# Tuning a nanobody against ribosomal protein bL21

The target is large ribosomal subunit protein bL21 from Planctomycetota.

Target sequence: MYAIITDGGKQYKVEEGQQLAIDYRGLKEGESLTFDRVLAVGSGDKVTLGAPMVDGASVSAEVVATTQGKKIDVMKMRRRKNSRIKNGHRALFTTIKISGIKS

Starting nanobody, numbered sequentially rather than by an antibody scheme: ELQLVESGGGLVQAGGSLTVSCAASGFTFSEYVMGWSRQAPGKERELVAMILTIGLGLYADTVEGRFTISRDNAKNTLYLQMNSLKPEDTAMYYCVAMDVDPKSRDPEGRAYWGQGTQVTVSG

Predicted structure:
């Protein structure tokens, strides 16, 4: 069973037990969050599409960690001339684990 | 102002194919989830295909394997390729733009609809 959710202008395909990174939320490990903007739900070969949202659908998740993006283009970043580089140009992400899909 | 104009509908024999298209304007096309909905006489509207901003297509069971949704962000155009058409596919087909941004005029989300293009499958 999977869902397509929209959050922050991005869409995610999620399954129960899956971990994924979303935009940083400032939440502690173990905190719960709920996504109520569900565009589609799939179960086996059956798909329910919303118009735009699937009524009554939601996805529950639990925060696992705050993580950083890193290593992308590290070799090319050495060509910077000015030191207007802010500390931690790596974006922060909230890693969550999907705990349930209600449809 | 948001506008959706469908075209390409017509009469086709059962087992045939048809492509409908939707020209979009008045919004940032690449940032919208787009879809095709249909309505047959006396029936409720049915969203048959949805395409995400990243280009992933999703389909209702009734059309899976026969229909293909696609988008050309450079041309602001949405397409639906319909193959192996059946008489039950006869309907008015509507282009749908889904405003799912919580900061829009409708923060719960809103679908915007074109005028539709008629597809009639005979046989």
């Amino acid at each position: 069973m999977y869902a397509i959710i929209t959050d922050g202008g991005k869409q995610y395909k999620v399954e129960e037990g899956q971990q994924l990174a979303i935009d940083y939320r400032g939440l502690k490990e173990g905190e719960s969050l709920t996504f109520d903007r569900v565009l589609a739900v799939g179960s086996g070969d059956k798909v329910t599409l919303g118009a735009p949202m699937v009524d009554g659908a939601s996805v529950s998740a639990e925060v696992v960690a705050t993580t950083q993006g890193k290593k992308i283009d590290v070799m090319k970043m050495r060509r910077r001339k000015n030191s207007r580089i802010k500390n931690g140009h790596r974006a922060l992400f909230t890693t969550i684990k999907i705990s349930g899909i209600k449809s | 102002e948001l506008q959706l104009v469908e075209s390409g509908g017509g009469l086709v024999q059962a087992g045939g194919s048809l492509t409908v298209s939707c020209a979009a304007s008045g919004f940032t096309f690449s940032e919208y989830v787009m879809g095709w909905s249909r309505q047959a006489p006396g029936k409720e509207r049915e969203l048959v295909a949805m395409i995400l901003t990243i280009g992933l297509g999703l389909y209702a069971d009734t059309v899976e394997g026969r229909f293909t949704i696609s988008r050309d962000n450079a041309k602001n155009t949405l397409y639906l390729q319909m193959n192996s058409l059946k008489p039950e596919d006869t309907a008015m087909y509507y282009c749908v733009a889904m405003d799912v941004d919580p900061k829009s005029r409708d923060p719960e989300g809103r679908a915007y609809w074109g005028q539709g293009t008629q597809v009639t499958v005979s046989g």

Every structure and binding outcome here is a computer prediction, not a measurement.

## Trial 1: Position 33

Q: The binder's Val33, in the CDR1 loop, rests against target Gln11. What happens with threonine in place of Val33?

A: Predicted binding is reduced, and the starting design remains the running best. No reliable pose emerges. Threonine has nearly valine's shape, so its polar hydroxyl may be the problem.

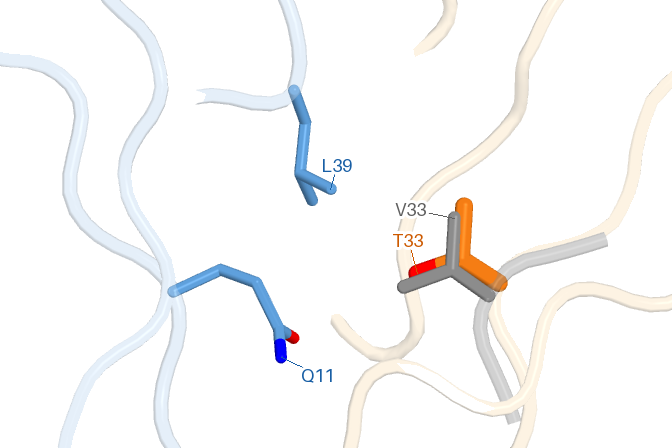
Threonine (orange) in place of Val33 (gray), with target Gln11 and Leu39 in blue. These views use one predicted model apiece and draw its polar contacts as dashes; only those that persist from model to model count as bonds in the text.

## Trial 2: Position 59

Q: Tyr59 in CDR2 only grazes target Val47 and Leu49. What does leucine in place of Tyr59 do?

A: Predicted binding is essentially unchanged, so tyrosine stays. Leucine skims the same residues, suggesting that the aromatic ring adds little here.

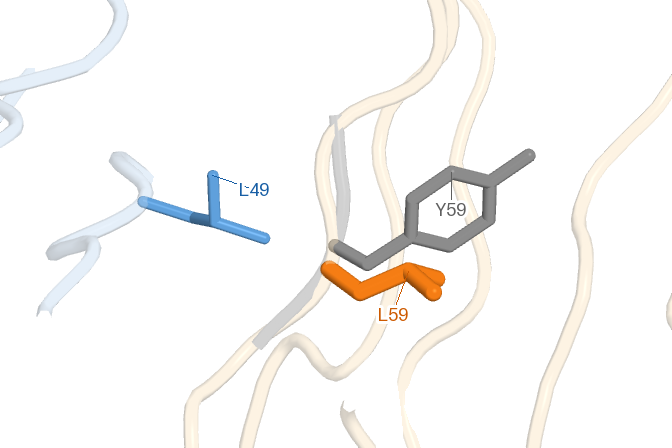
Leucine in place of Tyr59, shown with target Leu49.

## Trial 3: Position 100

Q: Val100 in CDR3 sits against target Thr6 and makes a backbone hydrogen bond to target Arg37. How does glutamate in place of Val100 fare?

A: It leaves predicted binding about unchanged and is not kept. Glutamate only brushes target Thr6 and Gly9, and the contacts do not explain why losing valine's interactions costs so little.

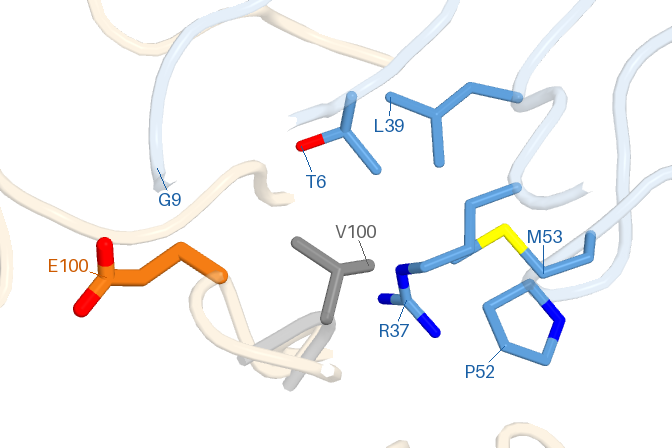
Glutamate in place of Val100, with target residues including Thr6, Gly9 and Arg37.

## Trial 4: Position 33

Q: Back at the CDR1 contact with target Gln11, what about leucine in place of Val33?

A: Predicted binding is reduced, so valine stays. The complex cannot be modelled with confidence. Since both a polar and a larger side chain fall short, the position probably prefers something compact and nonpolar.

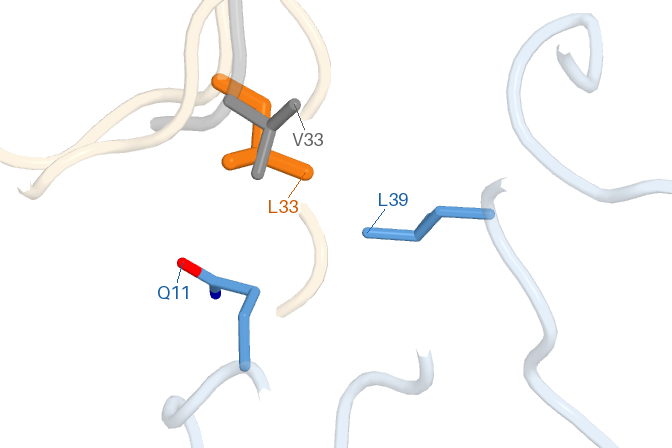
Leucine in place of Val33, with target Gln11 and Leu39.

## Trial 5: Position 108

Q: Glu108 in CDR3 has no consistent contact with the target. What follows from phenylalanine in place of Glu108?

A: With predicted binding effectively unchanged, the running best stands. The ring makes only marginal contact with target Pro52 and Met53, probably too little to matter.

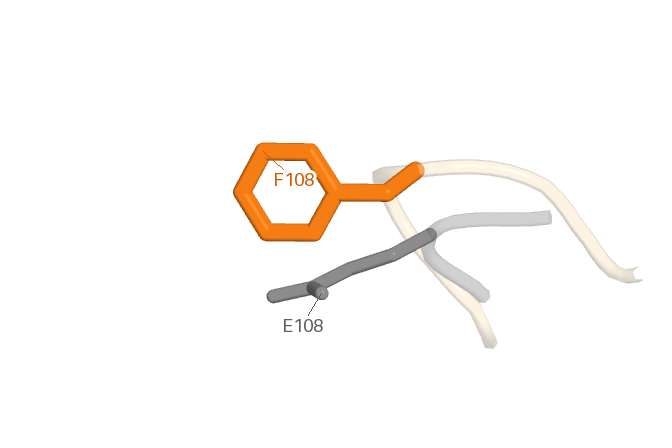
Phenylalanine in place of Glu108, with no target residue near enough to draw.

## Trial 6: Position 102

Q: Pro102 in CDR3 lightly touches target Arg37. What is the effect of glutamate in place of Pro102?

A: Predicted binding is roughly unchanged, and proline remains. Glutamate hydrogen-bonds to the backbone of target Gly8 but lies near target Asp7, where repulsion between like charges may cancel the gain.

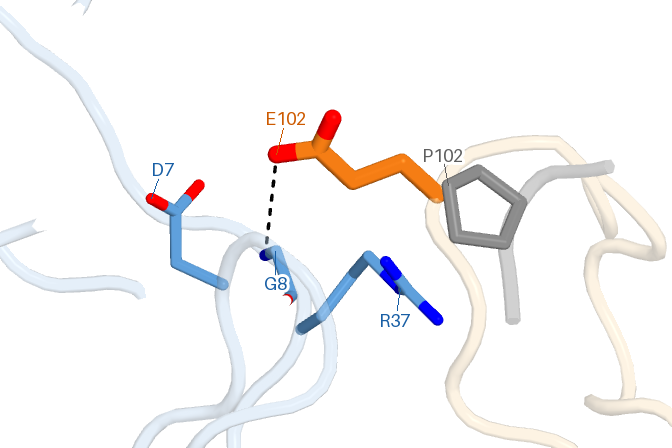
Glutamate in place of Pro102, with target Asp7, Gly8 and Arg37.

## Trial 7: Position 102

Q: At that same light contact with target Arg37, how does glutamine in place of Pro102 compare?

A: Again predicted binding is about unchanged, and the mutation is set aside. Glutamine just reaches Arg37, as proline does, so the interface appears to gain nothing.

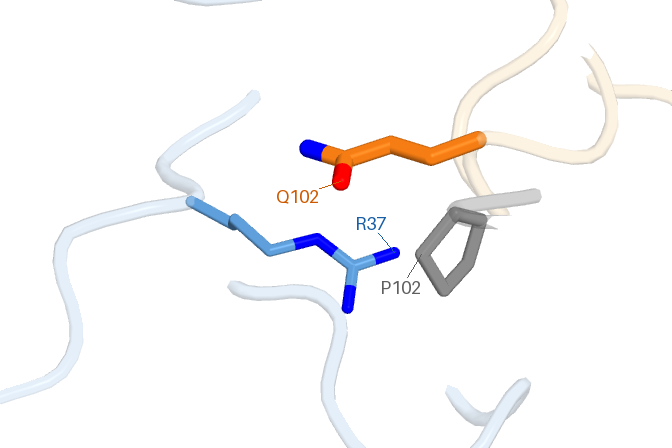
Glutamine in place of Pro102, with target Arg37 and the old binder overlaid on the new pose.

## Trial 8: Position 101

Q: Asp101 in CDR3 also grazes target Arg37. What happens with proline in place of Asp101?

A: Predicted binding is largely unchanged, so aspartate stays. Proline keeps the faint contact, which suggests that aspartate's charge earns little from the nearby arginine.

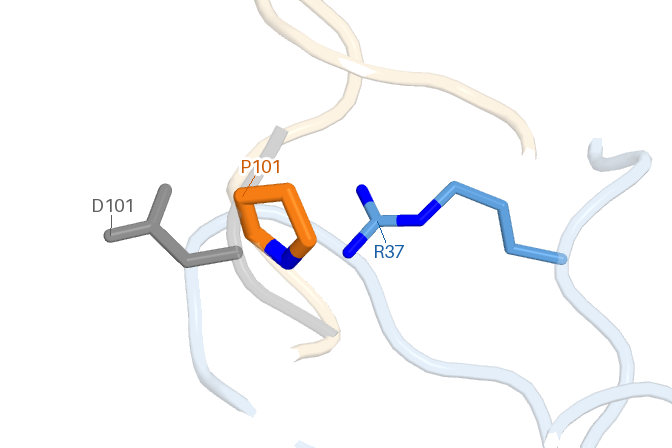
Proline in place of Asp101, with target Arg37.

## Trial 9: Position 100

Q: The binder's Val100 meets target Thr6 and has a backbone hydrogen bond to target Arg37. What does tyrosine in place of Val100 do?

A: The mutation leaves predicted binding essentially unchanged and is dropped. Tyrosine lies against target Thr6, Leu39, Pro52 and Met53 and hydrogen-bonds to Pro52's backbone, while binder Pro107 now makes the backbone bond to Arg37. More contacts need not mean a better prediction.

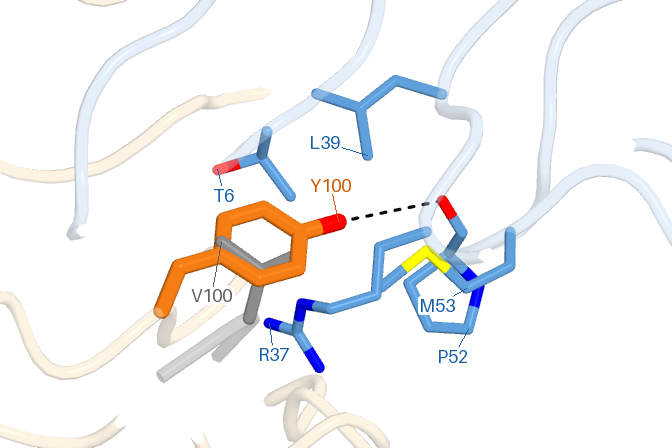
Tyrosine in place of Val100, with target Thr6, Arg37, Leu39, Pro52 and Met53.

## Trial 10: Position 101

Q: The binder's Asp101 has only its glancing contact with target Arg37. What about tyrosine in place of Asp101?

A: Predicted binding is about unchanged, and the running best holds. Tyrosine settles against target Gly9, apparently with little net benefit.

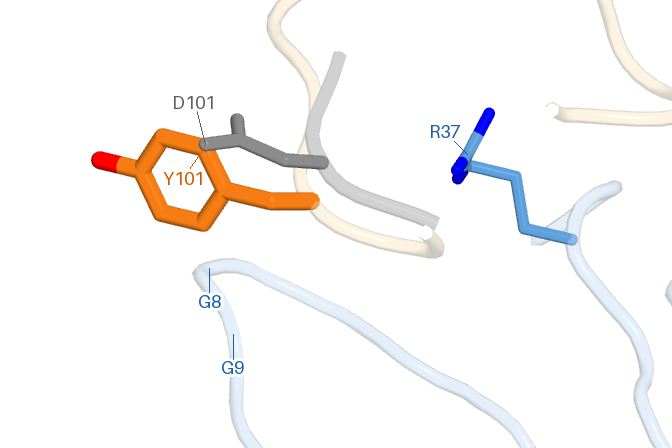
Tyrosine in place of Asp101, with target Gly8, Gly9 and Arg37.

## Trial 11: Position 59

Q: The binder's Tyr59 skims target Val47 and Leu49. How does methionine in place of Tyr59 fare?

A: Tyrosine is retained, as predicted binding is practically unchanged. Methionine makes the same slight contacts as tyrosine and leucine, so this position seems peripheral.

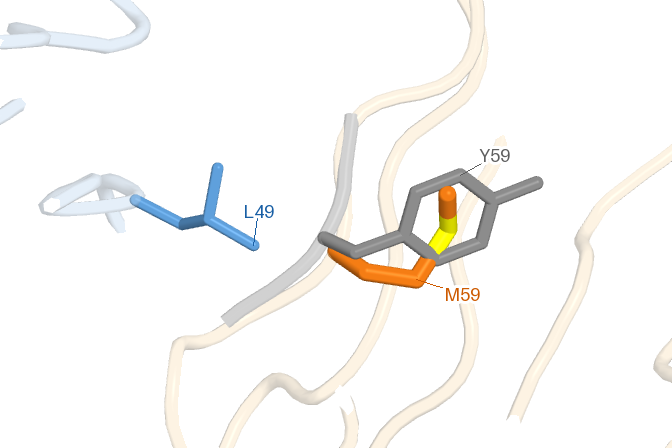
Methionine in place of Tyr59, with target Leu49.

## Trial 12: Position 58

Q: Leu58 in CDR2 nestles against Ile4 and Leu49 on the target's strands. What comes of arginine in place of Leu58?

A: Predicted binding is reduced, and leucine stays. There is no dependable pose to inspect, but a charged group probably suits this hydrophobic patch poorly, since burying it means stripping away water.

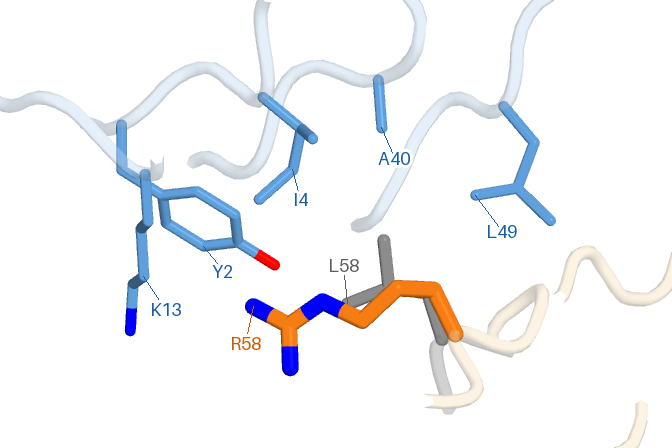
Arginine in place of Leu58, with target residues including Tyr2, Ile4 and Leu49.

## Trial 13: Position 108

Q: The binder's Glu108 lacks a steady partner on the target. What happens with arginine in place of Glu108?

A: Predicted binding is improved, and this becomes the running best. Arginine forms a salt bridge with target Asp55, hydrogen-bonds to the backbone of target Asp36 and leans on target Met53. Binder Pro107 also gains a backbone hydrogen bond to target Arg37. Phenylalanine removes the negative charge too, without benefit, so the gain likely comes from arginine's reach and positive charge.

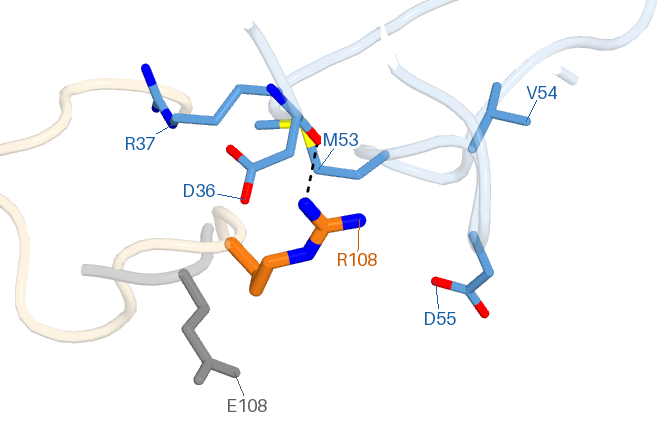
Arginine in place of Glu108, with target residues including Asp36, Met53 and Asp55.

## Trial 14: Position 53

Q: Thr53 in CDR2 holds target Gln11 through both backbone and side-chain hydrogen bonds. What does glutamine in place of Thr53 do?

A: Predicted binding is reduced, so threonine remains. Glutamine still bonds to Gln11, but the backbone bond disappears, as does the packing of binder Met50 on target Leu39 and binder Val100 on target Thr6. The longer side chain may nudge the binder out of position.

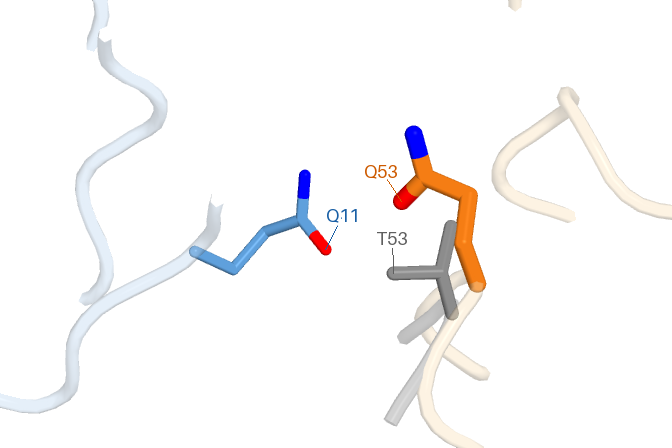
Glutamine in place of Thr53, with target Gln11.

## Trial 15: Position 52

Q: Leu52 in CDR2 presses against target Ile4 and Gln11. What is the effect of asparagine in place of Leu52?

A: Predicted binding is sharply reduced, and the mutation is discarded. The pose becomes uncertain. Asparagine is close to leucine in size but polar, suggesting that this spot depends on hydrophobic contact.

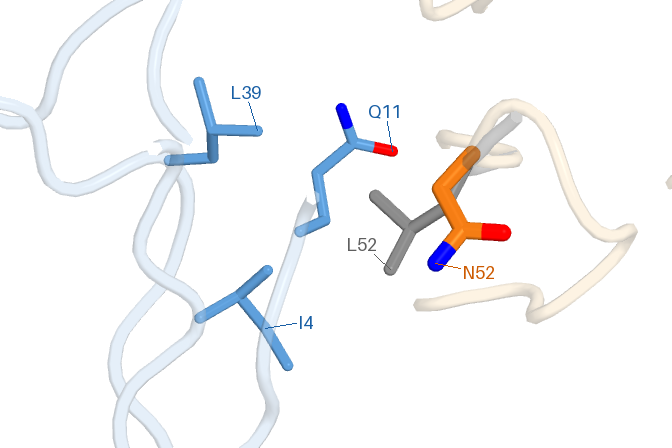
Asparagine in place of Leu52, overlaid on the earlier design's pose, with target Ile4, Gln11 and Leu39.

## Trial 16: Position 101

Q: In the running best, Asp101 still only brushes target Arg37. What about serine in place of Asp101?

A: Predicted binding is improved, and serine joins Arg108 in the running best. Serine itself hardly touches Arg37, but binder Pro102 now meets target Gly8 and Gly9. Binder Val100 trades target Thr6 for Leu39, which binder Met50 releases. A small polar residue may let the loop resettle. Proline and tyrosine bring no such gain, though their trials lack Arg108.

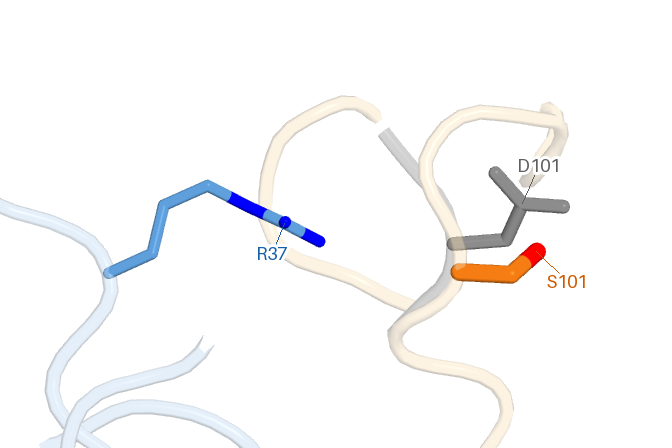
Serine in place of Asp101, with target Arg37.

## Trial 17: Position 111

Q: Ala111 in CDR3 now makes only faint contact with target Ala51. How does tyrosine in place of Ala111 fare?

A: Alanine stays, because predicted binding is reduced. Tyrosine covers target Ala51 and Pro52, but binder Met50 loses target Leu49 and binder Pro102 loses target Gly9. The bulky ring may win local contact at the expense of the overall fit.

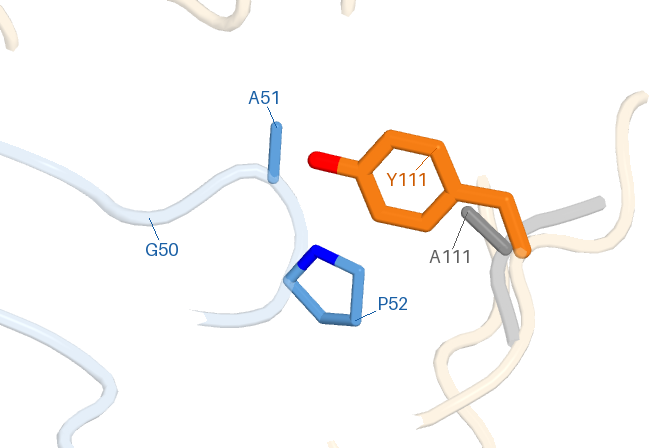
Tyrosine in place of Ala111, with target Gly50, Ala51 and Pro52.

## Trial 18: Position 52

Q: The binder's Leu52 still lies against target Ile4 and Gln11. What happens with tyrosine in place of Leu52?

A: Predicted binding is greatly improved, making this the running best. Tyrosine packs against target Ile4 and Leu39. Binder Thr53 and Ile54 close against target Gln11, and framework Leu47 gains target Ala51. The ring probably fills this hydrophobic patch more fully than leucine, offering the nonpolar surface that asparagine lacks.

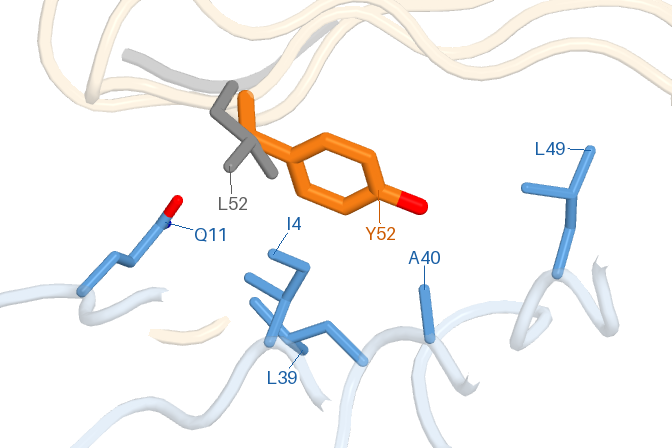
Tyrosine in place of Leu52, with target residues including Ile4, Gln11 and Leu39.

## What this target wants from a binder

The best design overall carries tyrosine in place of Leu52, serine in place of Asp101 and arginine in place of Glu108. Its predicted binding is greatly improved over the start, and its interface is modelled with confidence.

Final sequence: ELQLVESGGGLVQAGGSLTVSCAASGFTFSEYVMGWSRQAPGKERELVAMIYTIGLGLYADTVEGRFTISRDNAKNTLYLQMNSLKPEDTAMYYCVAMDVSPKSRDPRGRAYWGQGTQVTVSG

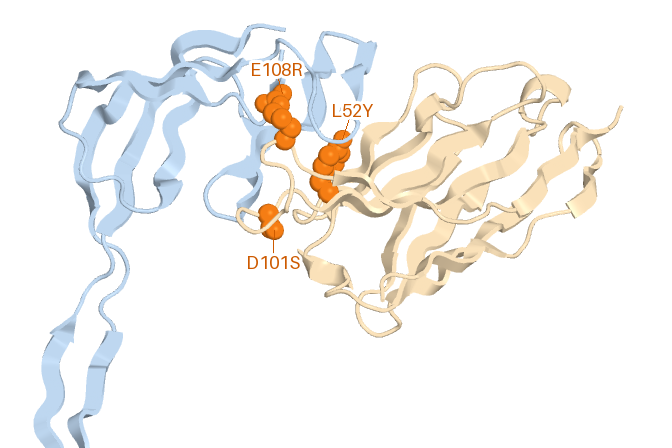
The final complex, with the target pale blue, the binder pale orange and the mutated side chains as orange spheres.

The predictions favor hydrophobic cover for the target's strands. Binder Tyr52 sits on target Ile4 and Leu39, and binder Leu58 on target Tyr2, Val47 and Leu49, supported by the binder's Leu47, Met50 and Leu56. Around target Gln11, they favor a short hydrogen-bonding threonine at position 53 and a compact valine at 33.

In CDR3, they favor arginine at 108 to pair with target Asp55, serine at 101 and a small residue at 111. Binder Met98, Val100, Pro102 and Pro107 add contacts with the target's loops. Positions 59, 100 and 102 tolerate the mutations tried, at least in the starting design.

The changes to avoid, by these predictions, are a small polar residue at 52, a positive charge at 58, added polarity or size at 33, a longer side chain at 53 and a bulky ring at 111.